A protein surface crowded with aromatic rings poses an awkward chemical problem. Its oily side chains offer plenty to bury but few directional bonds to hold a partner in register, and any charges nearby must be paired or left in water. The target here, an archaeal SRPBCC family protein, has such a site: a helical stretch rich in phenylalanine, tryptophan and tyrosine, bordered by loops carrying aspartate and arginine.

Target sequence: MPKWEAPPITLRYNGIFDFDGMYAAVMDWAKNYGYKWMEKEWKHKVPSPKGAEQEIGWIIEKKVTDYVFHKIEFTIHTWEMQDVEVESNGKKKTLTTARLYIIINGTLEGDWQRRFTGKFGKMLGDWYYQFVAKKDFEGGQGDVLWYRMWDLHAILKTYFDMQSKRYAYKGYLGEG

The starting design is a 67-residue minibinder: SREALRRRANELAREAGPFENYADFSRYIRRALAEDGYSGEDIYLAMRYLRRTMLEAGMSRETLQLN

Backbone model:
Amino acid sequence: MPKWEAPPITLRYNGIFDFDGMYAAVMDWAKNYGYKWMEKEWKHKVPSPKGAEQEIGWIIEKKVTDYVFHKIEFTIHTWEMQDVEVESNGKKKTLTTARLYIIINGTLEGDWQRRFTGKFGKMLGDWYYQFVAKKDFEGGQGDVLWYRMWDLHAILKTYFDMQSKRYAYKGYLGEG
Amino acid sequence: SREALRRRANELAREAGPFENYADFSRYIRRALAEDGYSGEDIYLAMRYLRRTMLEAGMSRETLQLN
């Protein structure tokens, strides 16, 4: 079964951000592009008065064609996480302060329906990949997956620069 | 056209599996093309295209039942 794994994309941030907005934006993005969004885990603990620690896993996947499958996985870790109330245009809004680490992993898979299994089926699958699917897989859907991963990265960053969004906030923005 | 016939043959090769051997695969493709309305000559040409490309992909003549 053909499989390609993109280089991971990482993002680090420490400061105030709109975590709920970020959550919703990724879910909306998935819906808009026809991906199924799913939270595979959410772990929460409060190891000290400094704030919560969370470990969150998302799976965002799509059967792009009858042969090609996209899988995007988020690994999200927060430390010292607390709610913060800010004021913008006379309105109060609850934001989040935390140290944040996000990893985005992307995988391209062929033959997700398992049509090319068994001894002969594997030979047929190799032929199909080489003479029918290869161009679209390597140069089409792989490029789309890579673009999609960077699009998500760009969307996440819009929720971290709260100074430009009229909030009374300034923080250190670090990227890995 | 030949291009449309080849595309249809490739599409059929992906849609219905798994296949245990070439004979079952070949029978399925020929049957599906006949049901689509292709002539015996068209089906022959489609199967020749498939066998040729499978040989180029490294399948043996024995696997393709050409011996």
């Amino acid at each position: 079964m053909p499989k390609w794994e993109a280089p991971p994309i990482t993002l680090r941030y420490n400061g105030i951000f709109d975590f709920d907005g970020m959550y919703a934006a990724v879910m909306d993005w998935a819906k808009n592009y026809g991906y199924k969004w799913m939270e595979k885990e959410w772990k929460h603990k409060v190891p000290s008065p400094k704030g919560a620690e969370q470990e969150i896993g998302w799976i965002i996947e799509k059967k792009v064609t009858d042969y090609v499958f996209h899988k995007i996985e988020f690994t999200i870790h927060t430390w010292e996480m607390q709610d913060v109330e800010v004021e913008s245009n006379g309105k109060k809004k609850t934001l989040t302060t935390a140290r944040l680490y996000i990893i985005i992993n992307g995988t391209l898979e062929g033959d997700w329906q398992r049509r090319f299994t068994g001894k002969f089926g594997k030979m047929l699958g190799d032929w199909y990949y080489q003479f029918v699917a290869k161009k679209d897989f390597e140069g089409g859907q792989g490029d789309v997956l890579w673009y999609r991963m960077w699009d998500l990265h760009a969307i996440l960053k819009t929720y971290f620069d709260m100074q430009s969004k009229r909030y009374a906030y300034k923080g250190y923005l670090g990227e890995g | 056209s030949r291009e449309a016939l080849r595309r249809r043959a490739n599409e059929l090769a992906r849609e219905a599996g798994p296949f245990e051997n070439y004979a079952d695969f070949s029978r399925y493709i020929r049957r599906a093309l006949a049901e689509d309305g292709y002539s015996g000559e068209d089906i022959y040409l489609a199967m020749r295209y498939l066998r040729r490309t499978m040989l180029e992909a490294g399948m043996s003549r024995e696997t393709l039942q050409l011996n």

All structures and outcomes below are computed, and none comes from an experiment. Each variant is compared with the baseline, the best design up to that point.

Up, down or flat: where does p.Arg14Lys send predicted binding?

Result: Down. In the first helix, binder Arg14 forms a salt bridge with target Asp66, lies against Tyr67 and Tyr128, and hydrogen bonds to Tyr128. The lysine variant cannot be placed reliably on the target, so its contacts are unknown, but a positive charge alone appears not to replace arginine. The starting design remains the baseline.

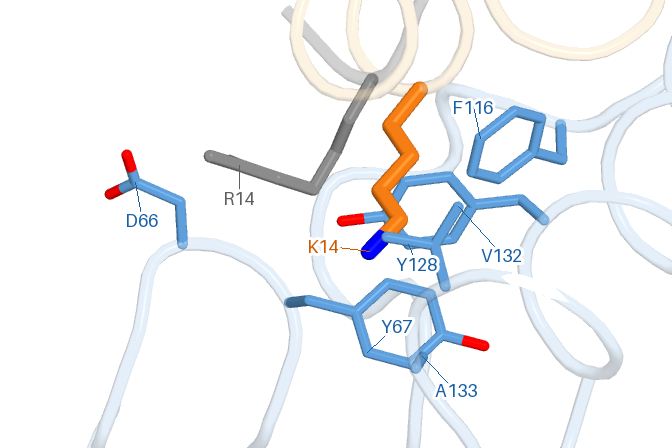
The p.Arg14Lys variant laid onto the baseline pose near target Asp66, Tyr67 and Tyr128, with the old side chain gray, the new one orange and target residues blue. Throughout, dashed lines are the polar contacts of just the one model drawn; the text follows the consensus of the predictions, so the two can differ.

Imagine a binder that differs from the baseline only by p.Arg14Val, p.Tyr22Phe and p.Glu56Gln. How would its affinity compare?

Result: Much higher predicted affinity. Binder Val14 gives up the salt bridge and hydrogen bond, and nestles among target Asp66, Tyr67, Phe116 and Tyr128. Binder Phe22 and Gln56 keep their predecessors' partners, target Phe120 and Phe131 respectively. Elsewhere, binder Ala13 gains target Tyr128, although binder Phe19 loses target Leu124 and binder Glu15 comes near the like charge of target Asp66.

A nonpolar residue may suit the aromatic surroundings of position 14, but the three changes share the credit. All enter the new baseline.

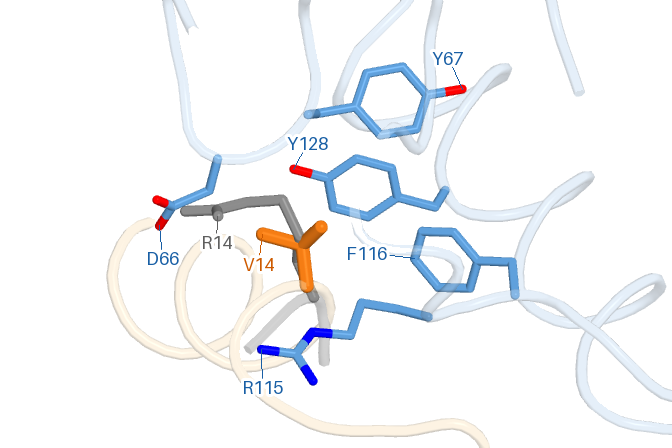
The p.Arg14Val change beside target Asp66, Tyr67, Phe116 and Tyr128.

Does the binder hold the target better with p.Val14Leu?

Result: Yes, it is predicted to bind better. Binder Leu14 keeps valine's partners and also reaches target Arg115, through both packing and a backbone hydrogen bond. The close approach of binder Glu15 to target Asp66 disappears. Leucine's extra length probably fills this recess more completely, and it is carried forward.

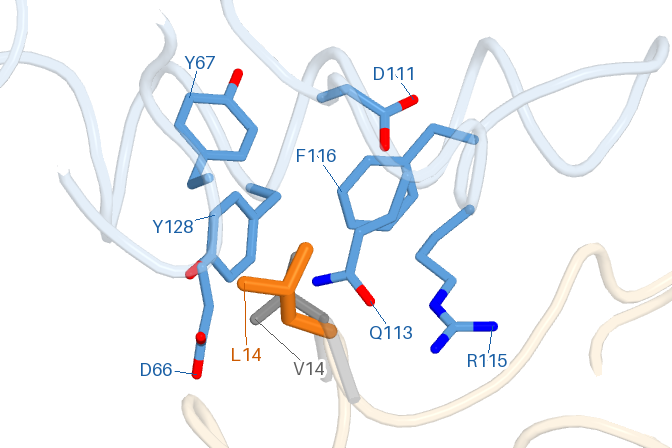
The p.Val14Leu change among target Asp66, Tyr67, Arg115, Phe116 and Tyr128.

What is the predicted effect on binding of p.Phe19Trp, p.Phe22Tyr and p.Tyr44Glu?

Result: Improvement. Binder positions 19, in a loop, and 22, in the second helix, rest against target Phe120 before and after. Position 44, in the third helix, has no lasting contact either way. Tryptophan's broader ring might cover Phe120 better, but the unchanged partners leave the gain unexplained. All three changes join the baseline.

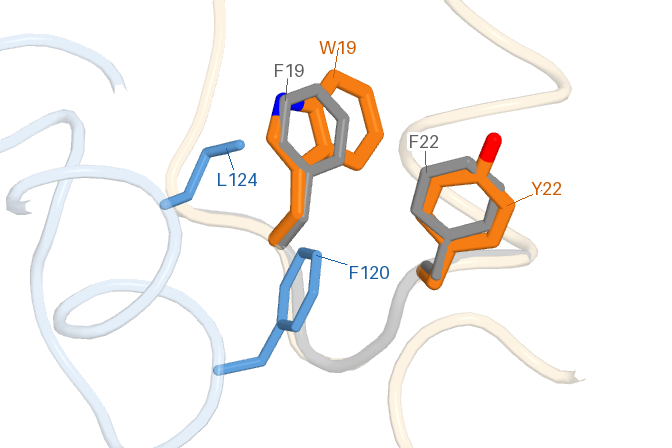
The p.Phe19Trp and p.Phe22Tyr changes with target Phe120 and Leu124.

Should p.Leu14Ala leave us worried about binding, or reassured?

Result: Worried, as binding is predicted to worsen. Binder Ala14 still touches target Phe116 and Tyr128, but loses Asp66, Tyr67 and Arg115, including the backbone hydrogen bond. A lone methyl group seems too short to span the recess, so the baseline keeps leucine.

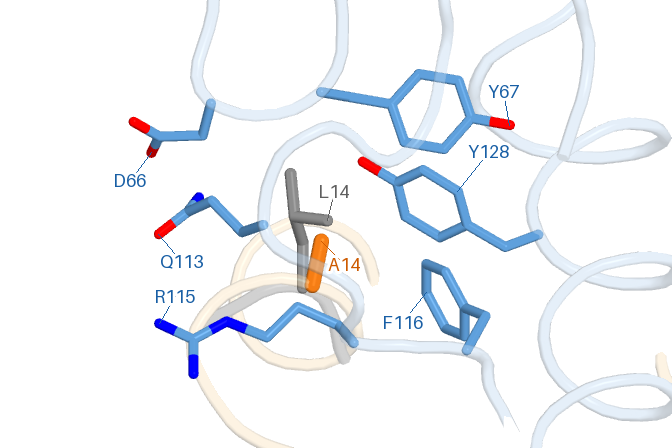
The p.Leu14Ala change with target Asp66, Tyr67, Arg115, Phe116 and Tyr128.

Is a variant with p.Pro18Glu, p.Asn21Met and p.Thr53Lys worth pursuing?

Result: No, its modelled binding is far worse. In the baseline, binder loop residues Pro18 and Asn21 only graze the target, while Thr53 in the third helix hydrogen bonds to target Trp127 and leans on Phe131. A long, charged lysine could fit poorly beside those rings, but with three changes and no trustworthy model of the complex, the cause stays open. The baseline stands.

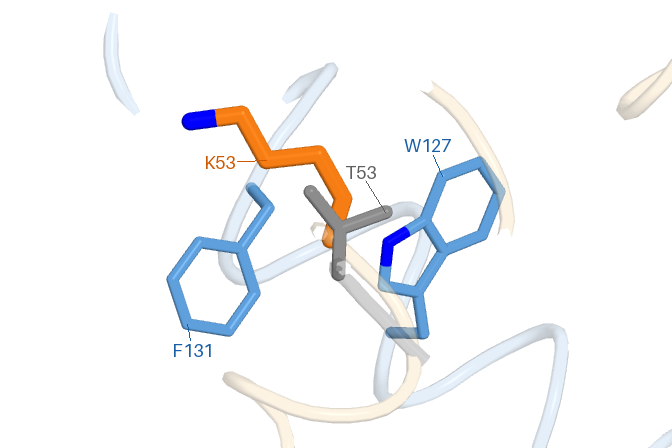
The p.Thr53Lys change beside target Trp127 and Phe131.

Does predicted binding go up, go down or stay flat with p.Phe25Asn?

Result: Down, by a long way. Binder Phe25 extends from the second helix to target Phe120 and Leu124. With a small polar amide in its place, no convincing bound arrangement emerges. The ring probably supplies hydrophobic cover that asparagine cannot, and it may also support the binder's own fold. Phe25 stays.

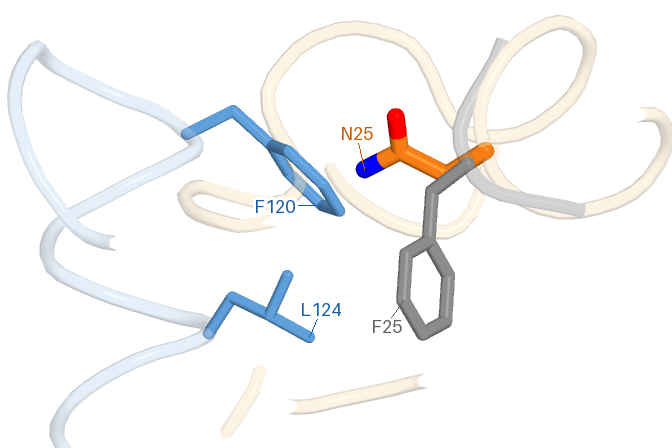
The p.Phe25Asn variant laid onto the baseline pose, next to target Phe120 and Leu124.

Suppose the baseline acquires p.Asn10Glu, p.Pro18Ser and p.Thr53Gln. What becomes of its affinity?

Result: Its expected affinity is much lower. Locally, little looks amiss. Binder Glu10 still meets target Val132, binder Ser18 adds a hydrogen bond between its backbone and that of target Arg115, and binder Gln53 retains threonine's interactions while also pressing on target Trp127.

However, binder Leu14 and Glu15 lose their backbone hydrogen bonds to target Arg115, and binder Ala13 parts from target Tyr128. The first helix may be seated less well, though no single change can be blamed. None is kept.

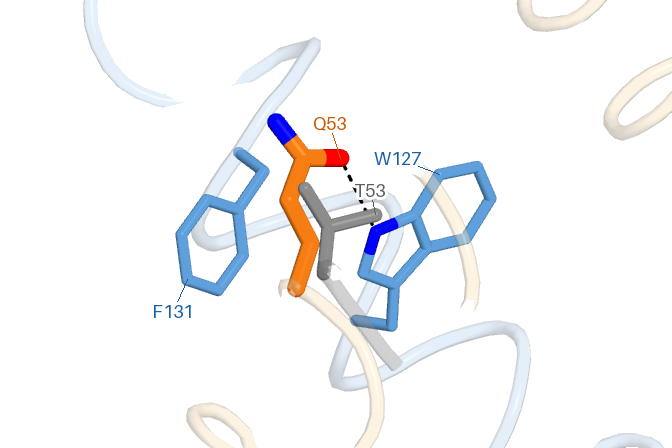
The p.Thr53Gln change beside target Trp127 and Phe131.

Is binding any better with p.Pro18Thr, p.Trp19Gln and p.Glu20Leu?

Result: No, it is predicted to be worse. Binder Thr18 gains packing and a backbone hydrogen bond with target Arg115, and binder Thr53 settles against target Trp127. But binder Gln19 only brushes target Phe120, where tryptophan made solid contact, and position 20 remains marginal. Binder Ala13 again loses target Tyr128, and binder Leu14 its hydrogen bond to Arg115. Removing the ring is a plausible cost, though this variant does not isolate it. The baseline is unchanged.

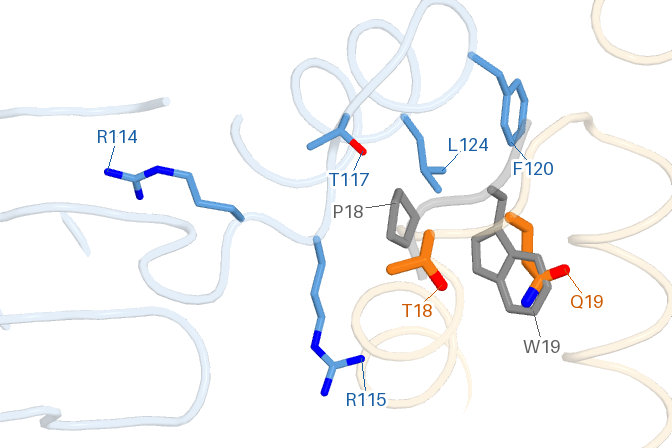
The p.Pro18Thr and p.Trp19Gln changes near target Arg114, Arg115, Thr117 and Phe120.

Which verdict describes predicted binding after p.Glu20Leu alone?

Result: Decline. Either side chain at this binder loop position scarcely reaches target Phe120. Yet the same two interactions vanish: binder Ala13 against target Tyr128, and the backbone bond from binder Leu14 to target Arg115. The effect seems indirect, perhaps through the shape of the loop, and it could account for some of the previous variant's loss. Glu20 is retained.

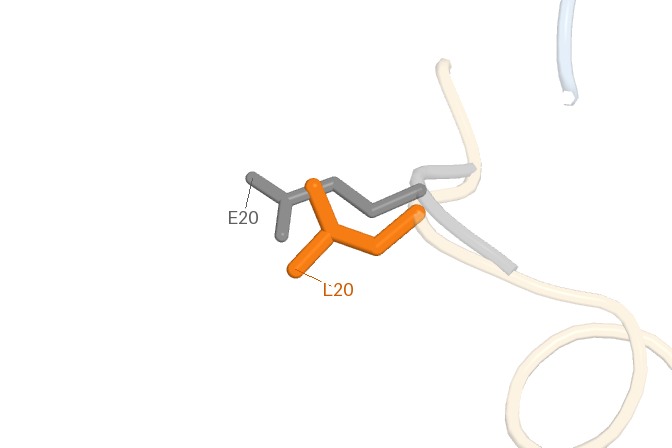
The p.Glu20Leu change, with no target residue close enough to draw.

Are p.Asn10Ser, p.Gly17Glu and p.Met59Trp grounds for concern or for optimism?

Result: Concern, since computed binding is far weaker. Binder Trp59, in a loop, adds target Phe120 and Trp127 to methionine's partners, Met123 and Leu124, and binder Ser10 keeps target Val132. Meanwhile, target Arg115 loses its light touch with binder position 17, its packing with Leu14 and its bonds to the backbones of Leu14 and Glu15.

Replacing a flexible glycine may strain the loop, or the bulky tryptophan may shift the binder. These possibilities cannot be separated here, and all three changes are dropped.

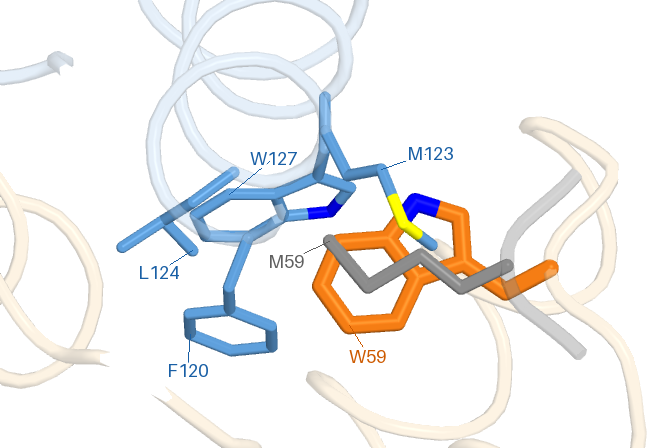
The p.Met59Trp change among target Phe120, Met123, Leu124 and Trp127.

Does the combination of p.Ala13Val, p.Leu14Phe and p.Phe25Asn merit following up?

Result: No, it is predicted to bind far worse. Binder Phe14 keeps leucine's packing partners but lacks the backbone bond to target Arg115, and binder Val13 trades target Tyr128 for Leu124. Binder Trp19 also gains Leu124, but Asn25 hardly reaches that residue or target Phe120. Because p.Phe25Asn is very costly alone, this variant says little about the other two changes. The baseline holds.

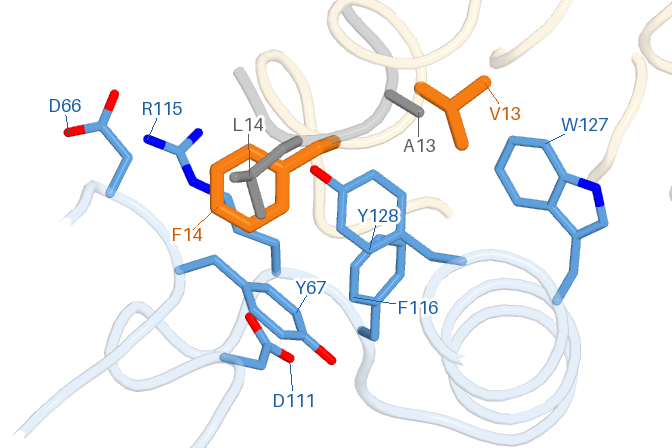
The p.Leu14Phe and p.Ala13Val changes near target Tyr67, Arg115, Phe116, Trp127 and Tyr128.

Up, down or flat: what is the binding prediction for p.Met54Val?

Result: Sharply down. Binder Met54, in the third helix, lies against target Leu124 and Trp127, whereas the valine variant yields no dependable complex. Both residues are hydrophobic, so shape is a likely explanation: valine is shorter, branches close to the backbone and is less comfortable in a helix. Met54 stays.

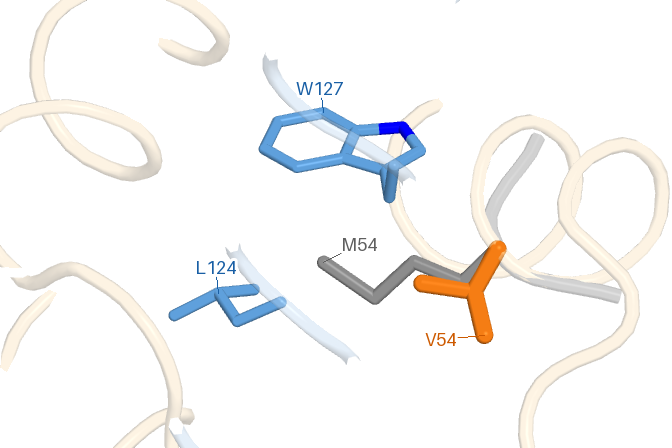
The p.Met54Val variant laid onto the baseline pose, beside target Leu124 and Trp127.

Picture the baseline with just p.Tyr22Phe. How do the two compare in affinity?

Result: Predicted affinity is roughly unchanged. Either ring at binder position 22 meets target Phe120, so the hydroxyl appears dispensable. This suggests that the earlier gains involving position 22 owe more to the accompanying changes. The baseline keeps tyrosine.

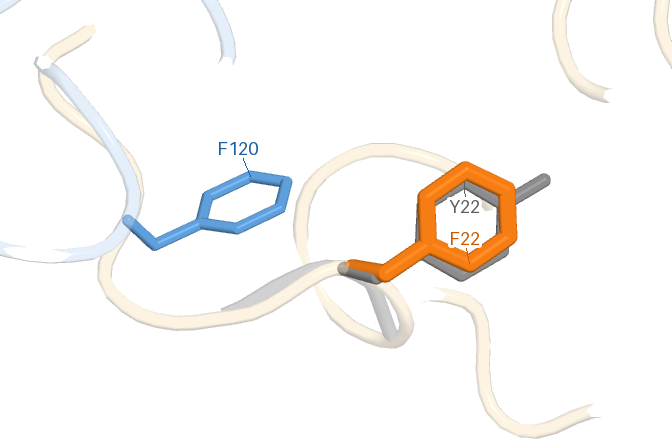
The p.Tyr22Phe change next to target Phe120.

Does the design bind better with p.Ala57Ser?

Result: No, the prediction is about the same. In the third helix, binder Ser57 sits against target Trp127 and Phe131 just as alanine does. Serine is presumably small enough to fit, and its hydroxyl brings no evident benefit. Ala57 remains.

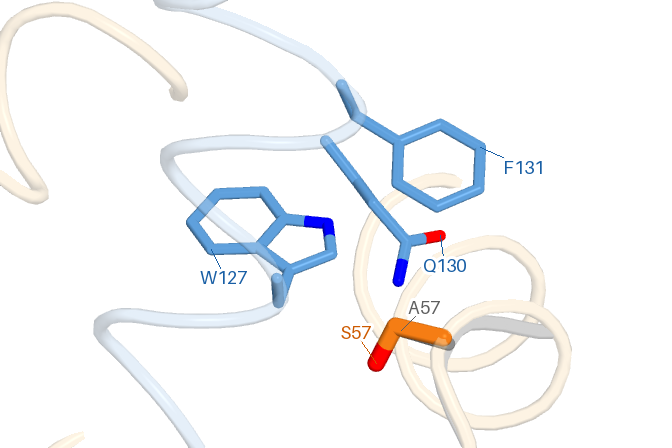
The p.Ala57Ser change with target Trp127, Gln130 and Phe131.

In brief, what are p.Ala13Leu, p.Asn21Ile and p.Thr53Met expected to do to binding?

Result: A steep decline. In the baseline, binder Ala13 tucks against target Trp127 and Tyr128, binder Thr53 hydrogen bonds to Trp127, and binder Asn21 skims target Phe120. Leucine may crowd the rings, and methionine lacks threonine's hydroxyl, but the variant's placement is too uncertain to test either idea. None of these changes is adopted.

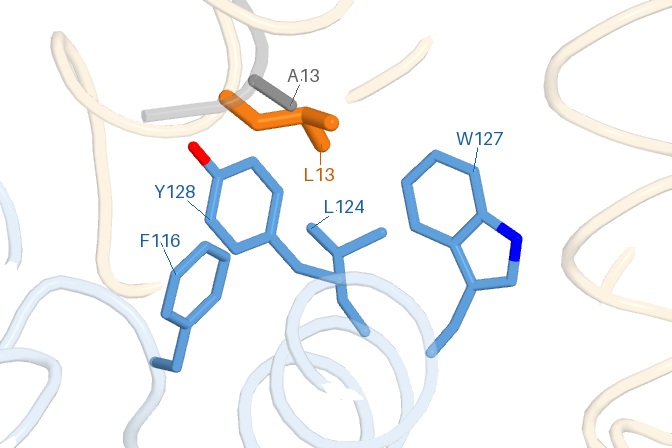
The p.Ala13Leu change near target Phe116, Leu124, Trp127 and Tyr128.

The best design overall is the fourth variant, which is predicted to bind far better than the start and has a confidently modelled interface. Its net changes are p.Arg14Leu, p.Phe19Trp, p.Tyr44Glu and p.Glu56Gln, with position 22 back at tyrosine.

Its sequence: SREALRRRANELALEAGPWENYADFSRYIRRALAEDGYSGEDIELAMRYLRRTMLQAGMSRETLQLN

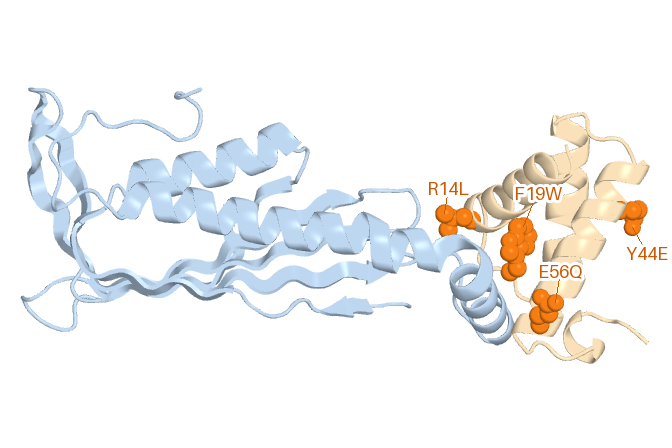
The whole final complex, with the target pale blue, the binder pale orange and side chains that differ from the start as orange spheres.

For this target, the predictions favor a largely hydrophobic binder face with carefully sized side chains. At binder position 14, leucine does better than valine or alanine in the recess lined by target Asp66, Tyr67, Arg115, Phe116 and Tyr128, and no salt bridge is required. Around target Phe120, the preferred design carries aromatic rings: Trp19, tyrosine or phenylalanine at 22, and Phe25, which has the clearest individual support.

Along target Leu124, Trp127 and Phe131, the predictions favor the long, flexible binder Met54 and accept either alanine or serine at 57. The binder's small Ala13 and hydrogen-bonding Thr53 look worth keeping, although they are only ever changed alongside other residues.

The predictions argue against a small polar residue at binder position 25, a short branched one at 54, and lysine or alanine at 14. They also discourage changes, even at marginal loop positions such as Glu20, that cost the first helix a backbone hydrogen bond to target Arg115. In these variants, new contacts elsewhere never come with better predicted binding once such a bond is lost.